Interviewer: The target is cingulin, from Bacilli, possibly just one domain of it, and the starting design is an 83-residue minibinder.

Target: MDKNEQERATYNRLIIEKENSVDDLKNDQRKIEDSLQQLQDDLQRGYRTLSMLNDEEFRENPENLRLQRKTEEQEHFFKRQLSEAVEELSESYTKQRKVLDDETEELYRKRGEIPWD

Starting binder: MSEEIKKILARIFVLALLLGSDQAKELLEYLDEDIAEEAFEEFIEEVGEEMVEVFIDDDDDDDDEKLKELEDELKEAYKKVKK

Structure prediction before any mutation:
């Protein structure tokens, strides 16, 4: 195997490694998004339960709205924080995928510069 | 996984701990111990005052003491998830 074929084989390996990294990134993103969906479901279920308990407390003490307001403020806090983090995560995965795609394109370009002689 | 993504996941991890969600254990698998511990400090610094106002009654009690109590509860929850 001459020197040009050896160099070309090296780029072929690097390209495959980069393509595998993109697949890994996509798989990781899917797993994390599934976990975040479950977390959002946990949030919704938790505050539904707390709302039911607050309704029982309100029947016993209807003048006290503090518990209802605190529950609403807590749910809003979690929804806002989680929504912001989910959006940031999506943007970061898009950015990282773009970096890998650009690196892969550069590897193809460098391989194409190798003489066939 | 990039450092930027790990920091975002660490913030989500702290939110999962606060909610008592089993997803905290799933998210911890993606995090280095140093990043998870740093996430507690960043979270408290960033949103600690809002958290005291939202999660703890504000009766003119010492807010610094209540914030420390919240941080200690998060650290205990973290230890339970590490097991």
């Amino acid at each position: 195997m001459d020197k040009n074929e050896q160099e070309r084989a090296t780029y072929n390996r690097l390209i495959i490694e980069k393509e595998n990294s993109v697949d890994d990134l996509k798989n990781d993103q899917r797993k994390i998004e599934d976990s975040l969906q479950q977390l959002q479901d946990d949030l919704q279920r938790g505050y539904r339960t707390l709302s039911m308990l607050n309704d029982e407390e309100f029947r016993e003490n209807p003048e006290n709205l503090r518990l209802q307001r605190k529950t609403e403020e807590q749910e809003h806090f979690f929804k806002r924080q989680l929504s912001e983090a989910v959006e940031e995560l999506s943007e970061s995965y898009t950015k990282q995928r773009k970096v890998l795609d650009d690196e892969t394109e550069e590897l193809y370009r460098k391989r194409g510069e190798i003489p066939w002689d | 996984m990039s450092e930027e993504i790990k920091k975002i996941l660490a913030r989500i991890f702290v939110l999962a701990l606060l909610l008592g969600s089993d997803q905290a254990k799933e998210l911890l698998e993606y995090l280095d111990e140093d990043i998870a511990e740093e996430a507690f400090e960043e979270f408290i610094e960033e949103v600690g005052e809002e958290m005291v106002e939202v999660f703890i009654d504000d009766d003119d009690d010492d807010d610094d003491e209540k914030l420390k109590e919240l941080e200690d509860e998060l650290k205990e929850a973290y230890k339970k998830v590490k097991k």

How does it sit?

Designer: All structures and binding effects here are predicted, not measured. The binder's first helix lays I5, I8, L9, I12, L15 and L19 along a helical, largely hydrophobic strip including target I32, L36, L39, F78 and L89. Its second helix hydrogen-bonds to target S35, and its third gathers around target F77.

Interviewer: What does Q23S+E50H do, in the second and third helices?

Designer: Computed binding goes down sharply, and no reliable pose emerges. Binder Q23 supplied that hydrogen bond, while E50 formed a salt bridge with target R80. Serine is shorter and histidine lacks the negative charge, so either could be responsible.

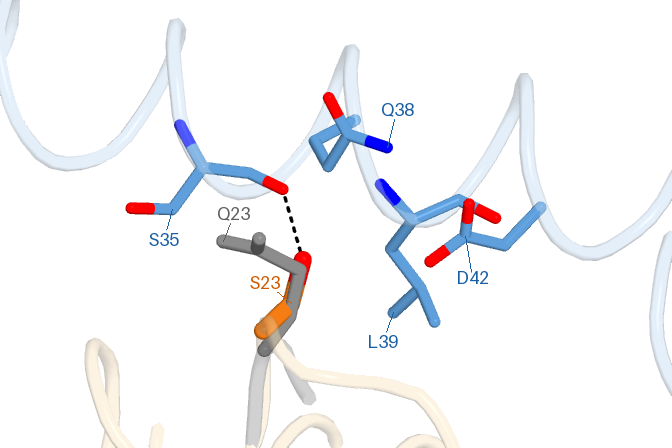
Q23S near target S35, Q38 and L39, with the old side chain gray, the new one orange and target residues blue. Each close-up shows one of several predicted models, with close polar atoms joined by dashes; the description keeps to bonds found in a majority of the models.

Interviewer: And D57Y+D58R, in the loop after the third helix?

Designer: It scores far below the incumbent, our best design so far, and its placement is uncertain. Binder D57 paired with target R66, which D58 grazed. Replacing both acids and adding an arginine may turn attraction into repulsion.

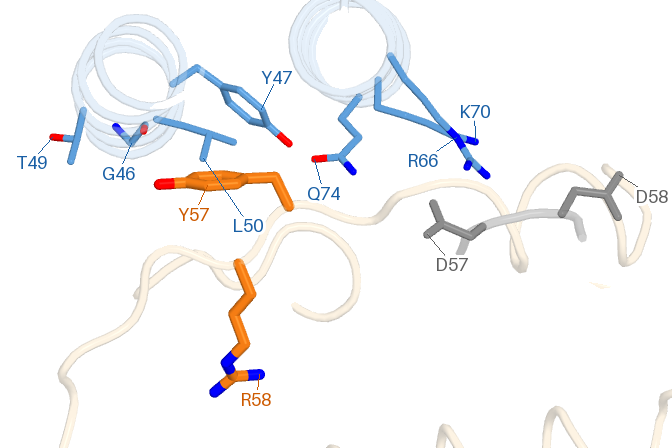
D57Y+D58R laid onto the earlier pose, near target R66 and K70.

Interviewer: How about F55Y+D59E?

Designer: It is predicted to be harmless, but isn't kept. In the third helix, binder F55 touched target Q74, F77 and F78; tyrosine retains only Q74. Loop position 59 makes no lasting contact either way. The lost contacts cost surprisingly little.

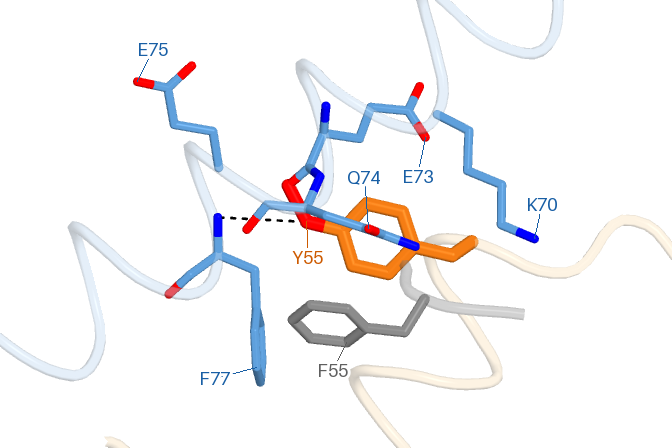
F55Y near target Q74 and F77, with the old binder laid onto the new pose.

Interviewer: What happens with E4S+E50V?

Designer: The pair is predicted to weaken binding. The binder loses salt bridges from E4, in the first helix, to target K95 and from E50 to target R80, although valine still meets target F77. Either lost charge could matter.

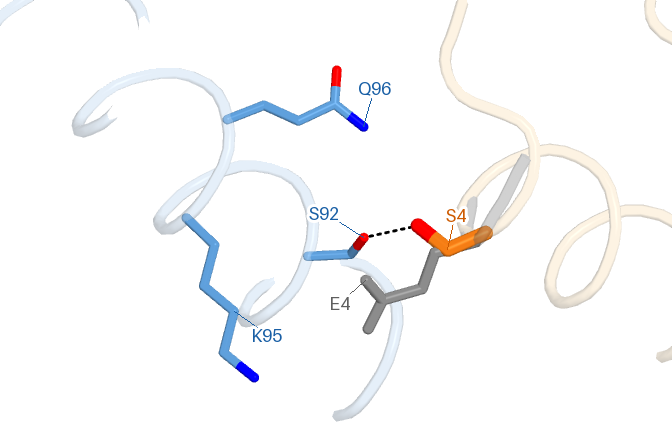
E4S beside target S92, K95 and Q96.

Interviewer: And L18I, in the first helix?

Designer: It scores level with the incumbent, which stays. Both side chains rest against target F78, so this spot seems to tolerate different branching.

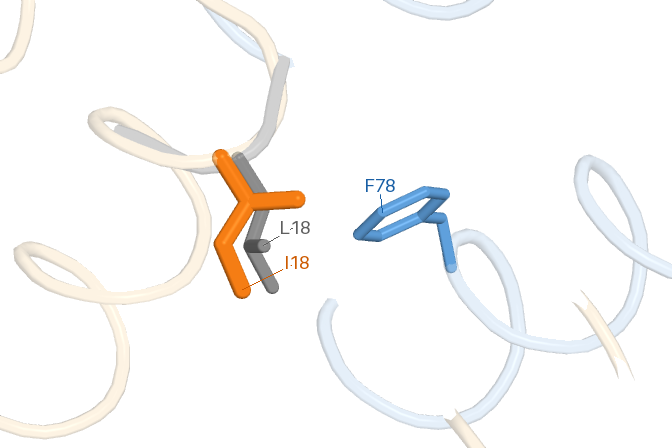
L18I beside target F78.

Interviewer: What about L9V, in the same helix?

Designer: Computed binding goes up, making this the incumbent. Leucine reached target I32 and L89; valine keeps only I32. Meanwhile, binder Q23 and L27 settle against target S35, so the smaller residue perhaps lets the second helix sit closer.

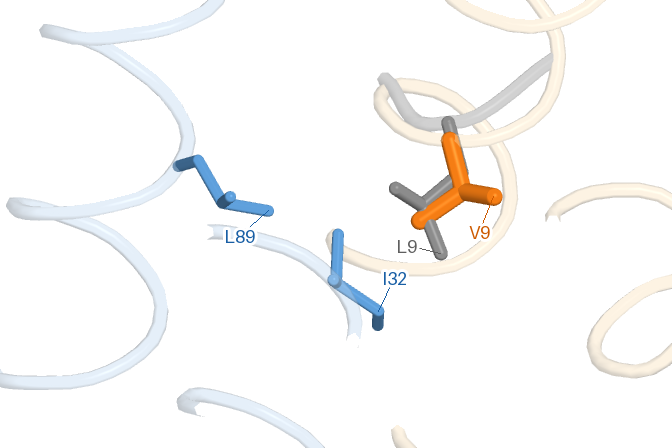
L9V with target I32 and L89.

Interviewer: How does L15E+F43M fare?

Designer: It is far inferior by the score, with no trustworthy pose. Binder L15 nestled among target F78, Q81 and L82, and F43, in the third helix, touched target F77. Burying a charge among greasy residues is the likely problem, though methionine may contribute.

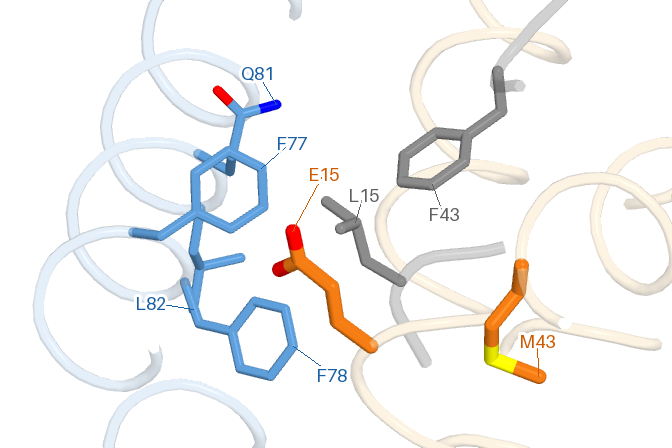
L15E+F43M near target F77, F78, Q81 and L82.

Interviewer: And S21V+L27S?

Designer: It is predicted to be very harmful, and the binding mode is unresolved. Binder S21, in a loop, hydrogen-bonded to target D42, which valine's side chain cannot do. Shortening L27 probably also forfeits its contact with target S35.

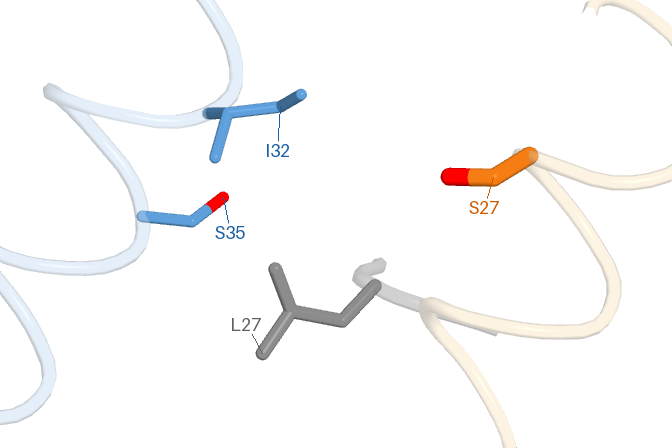
L27S laid onto the earlier pose, near target I32 and S35.

Interviewer: What does D57I do?

Designer: Computed binding holds steady, and the incumbent stays. Isoleucine still leans on target R66 without the salt bridge. That suggests the bridge's loss alone doesn't explain the result for D57Y+D58R.

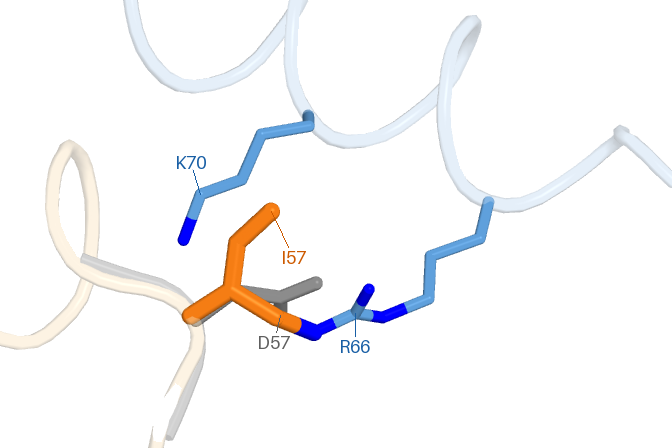
D57I near target R66 and K70.

Interviewer: How about E4W+I5A?

Designer: That scores below the incumbent. Tryptophan spreads over target E91, S92 and K95 but gives up glutamate's hydrogen bond and salt bridge. Alanine loses isoleucine's hold on target Y93. The added bulk apparently cannot compensate.

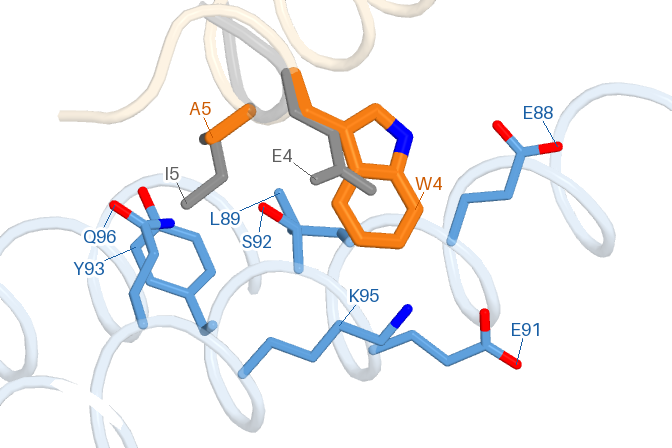
E4W+I5A near target E91, S92, Y93 and K95.

Interviewer: And V54L+I56E, where the third helix ends?

Designer: It is predicted to strengthen binding, and both mutations carry forward. Binder L54 keeps target E73, reaches F77 and makes a backbone hydrogen bond with Q74. Position 56 only brushes target K70, before and after. Leucine's reach is a plausible cause, but glutamate near lysine could help too.

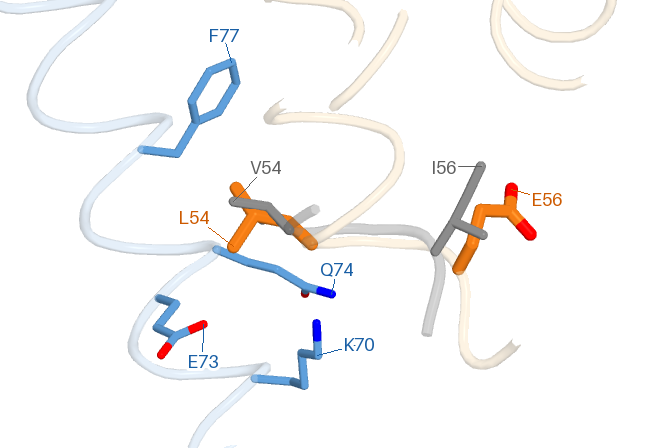
V54L+I56E with target K70, E73, Q74 and F77.

Interviewer: What comes of E26N, in the second helix?

Designer: The mutation is predicted to be harmless, and isn't adopted. Either residue merely skims target S35, so charge seems unimportant here.

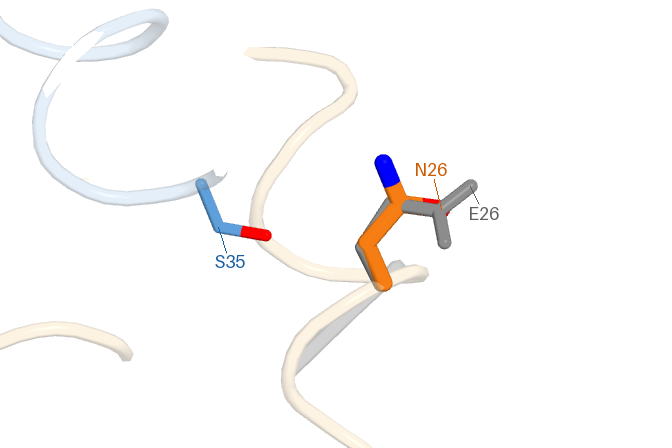
E26N near target S35.

Interviewer: And F55V?

Designer: Computed binding goes down. In the incumbent, the binder's ring lies against target Q74 and F78, whereas valine hardly reaches Q74. Since tyrosine was tolerated in an earlier round, a large ring seems to suit this position.

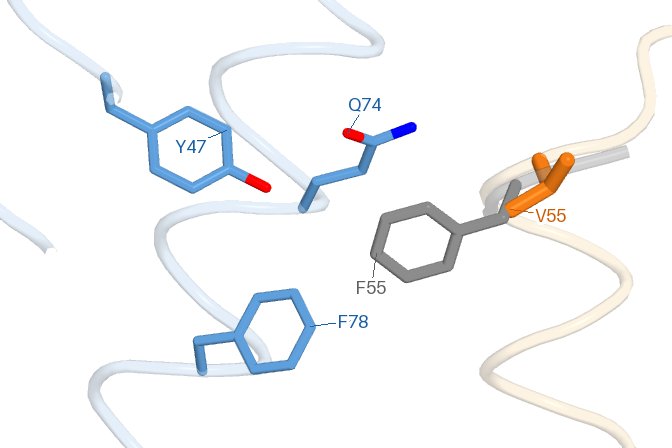
F55V near target Y47, Q74 and F78.

Interviewer: What about I8L+R11K, both in the first helix?

Designer: It is inferior by the score. Leucine preserves contact with target E88 and L89, but lysine trades arginine's salt bridge with target E88 for a hydrogen bond to Q81. That trade may be the cost, though leucine's shape could matter.

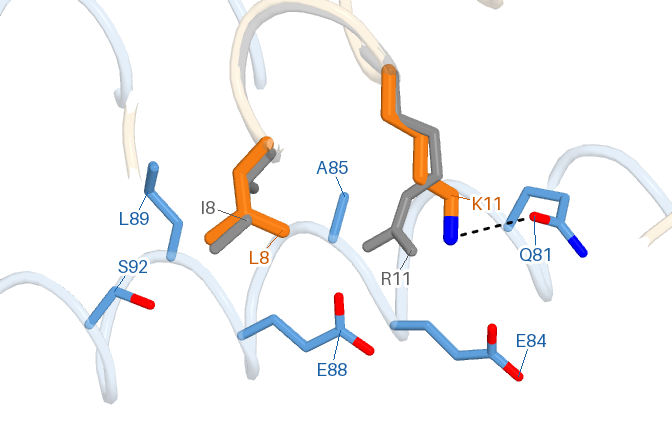
I8L+R11K near target Q81, E88 and L89.

Interviewer: How does I12L+L28A do?

Designer: The pair is predicted to be helpful and becomes the incumbent. In the first helix, binder L12 adds target L39 to L36 and A85, perhaps filling the hydrophobic strip better. Position 28, in the second helix, has no stable target contact, but an indirect contribution remains possible.

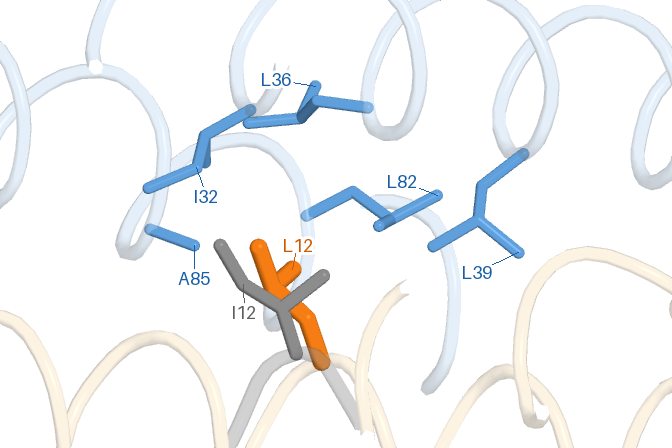
I12L among target L36, L39 and A85.

Interviewer: And L19A+D60S?

Designer: It scores about even with the incumbent and isn't retained. Even alanine touches target L43 and F78 from the first helix, so length seems dispensable there. Loop position 60 stays off the interface.

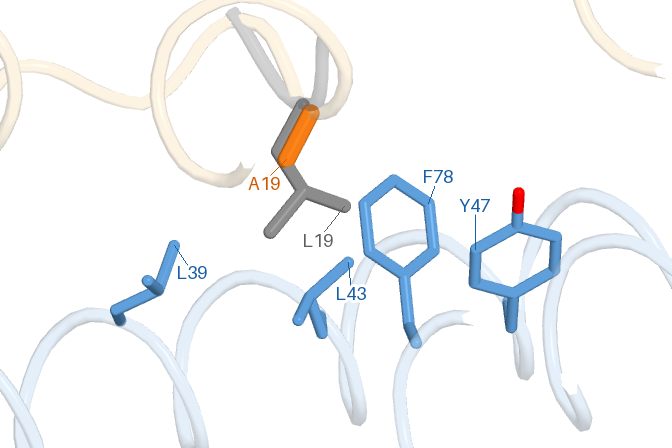
L19A near target L43 and F78.

Interviewer: What does L18F+L54K do?

Designer: It is predicted to weaken binding greatly. Phenylalanine still meets target F78, and lysine keeps most of leucine's contacts. A charge beside target F77 or crowding at binder position 18 might be responsible; the contacts don't settle it.

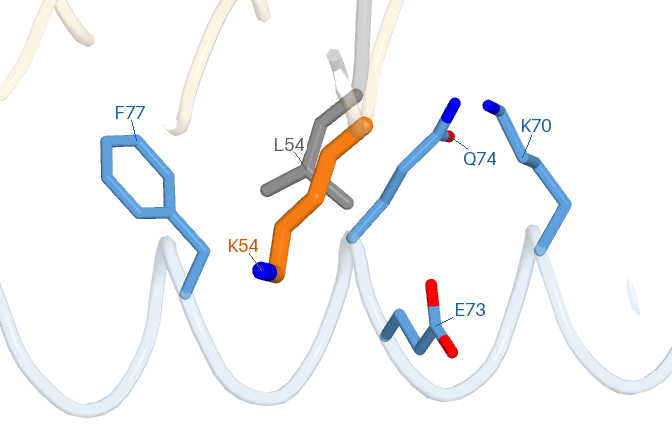
L54K with target E73, Q74 and F77.

Interviewer: And L54Y?

Designer: Computed binding drops steeply. Tyrosine still touches target E73 and F77, but farther away binder I8 loses target A85, L12 loses target L36, and F43 loses target Q81. The bulky ring may shift the whole binder.

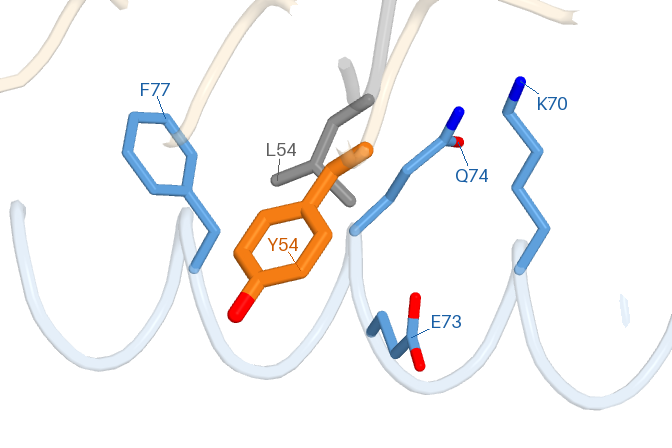
L54Y with target E73, Q74 and F77.

Interviewer: How about E4H+E50W?

Designer: It scores far below the incumbent. Histidine only grazes target S92, where glutamate rested. Tryptophan keeps target F77 but cannot form the salt bridge with R80, and the backbone hydrogen bonds of binder E53 and L54 disappear. Either mutation could contribute.

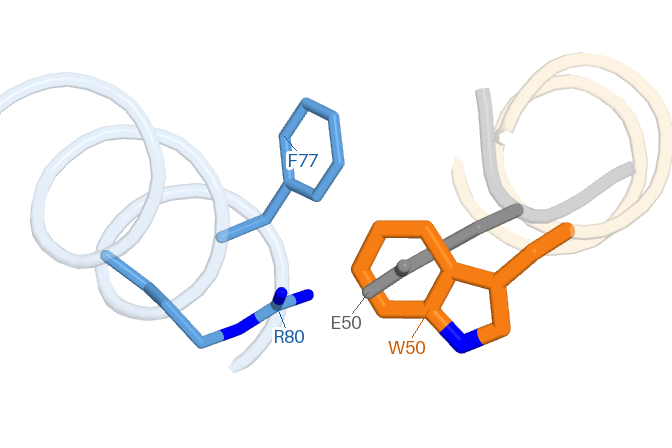
E50W beside target F77 and R80.

Interviewer: Which design comes out best overall?

Designer: The one carrying L9V+I12L+L28A+V54L+I56E. It scores far above the start, with a confidently predicted interface.

Final binder: MSEEIKKIVARLFVLALLLGSDQAKELAEYLDEDIAEEAFEEFIEEVGEEMVELFEDDDDDDDDEKLKELEDELKEAYKKVKK

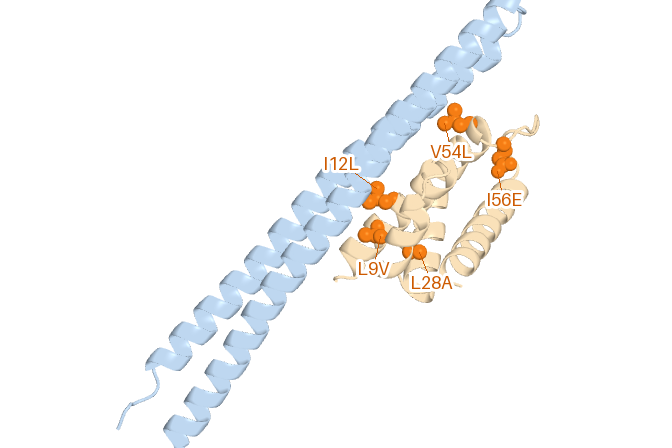
The final complex, with the target pale blue, the binder pale orange and side chains that differ from the start as orange spheres.

Interviewer: So what does this target want from a binder?

Designer: The predictions favor hydrophobic side chains of well-matched size. The binder's first helix uses I5, I8, V9, L12 and L15 to cover the target's nonpolar strip, with valine preferred over leucine at 9. Around target F77 and F78, they favor leucine at binder position 54 and an aromatic ring at 55.

They also favor keeping the binder's polar partners: S21 for target D42, Q23 for target S35, E50 for target R80, and E4 and R11 on the first helix. That evidence is softer, because those residues changed only in paired mutations. Binder positions 19, 26, 59 and 60 look more forgiving. The changes to avoid are tyrosine at 54, valine at 55 and, more tentatively, a charge at 15 or 54 or an arginine facing target R66.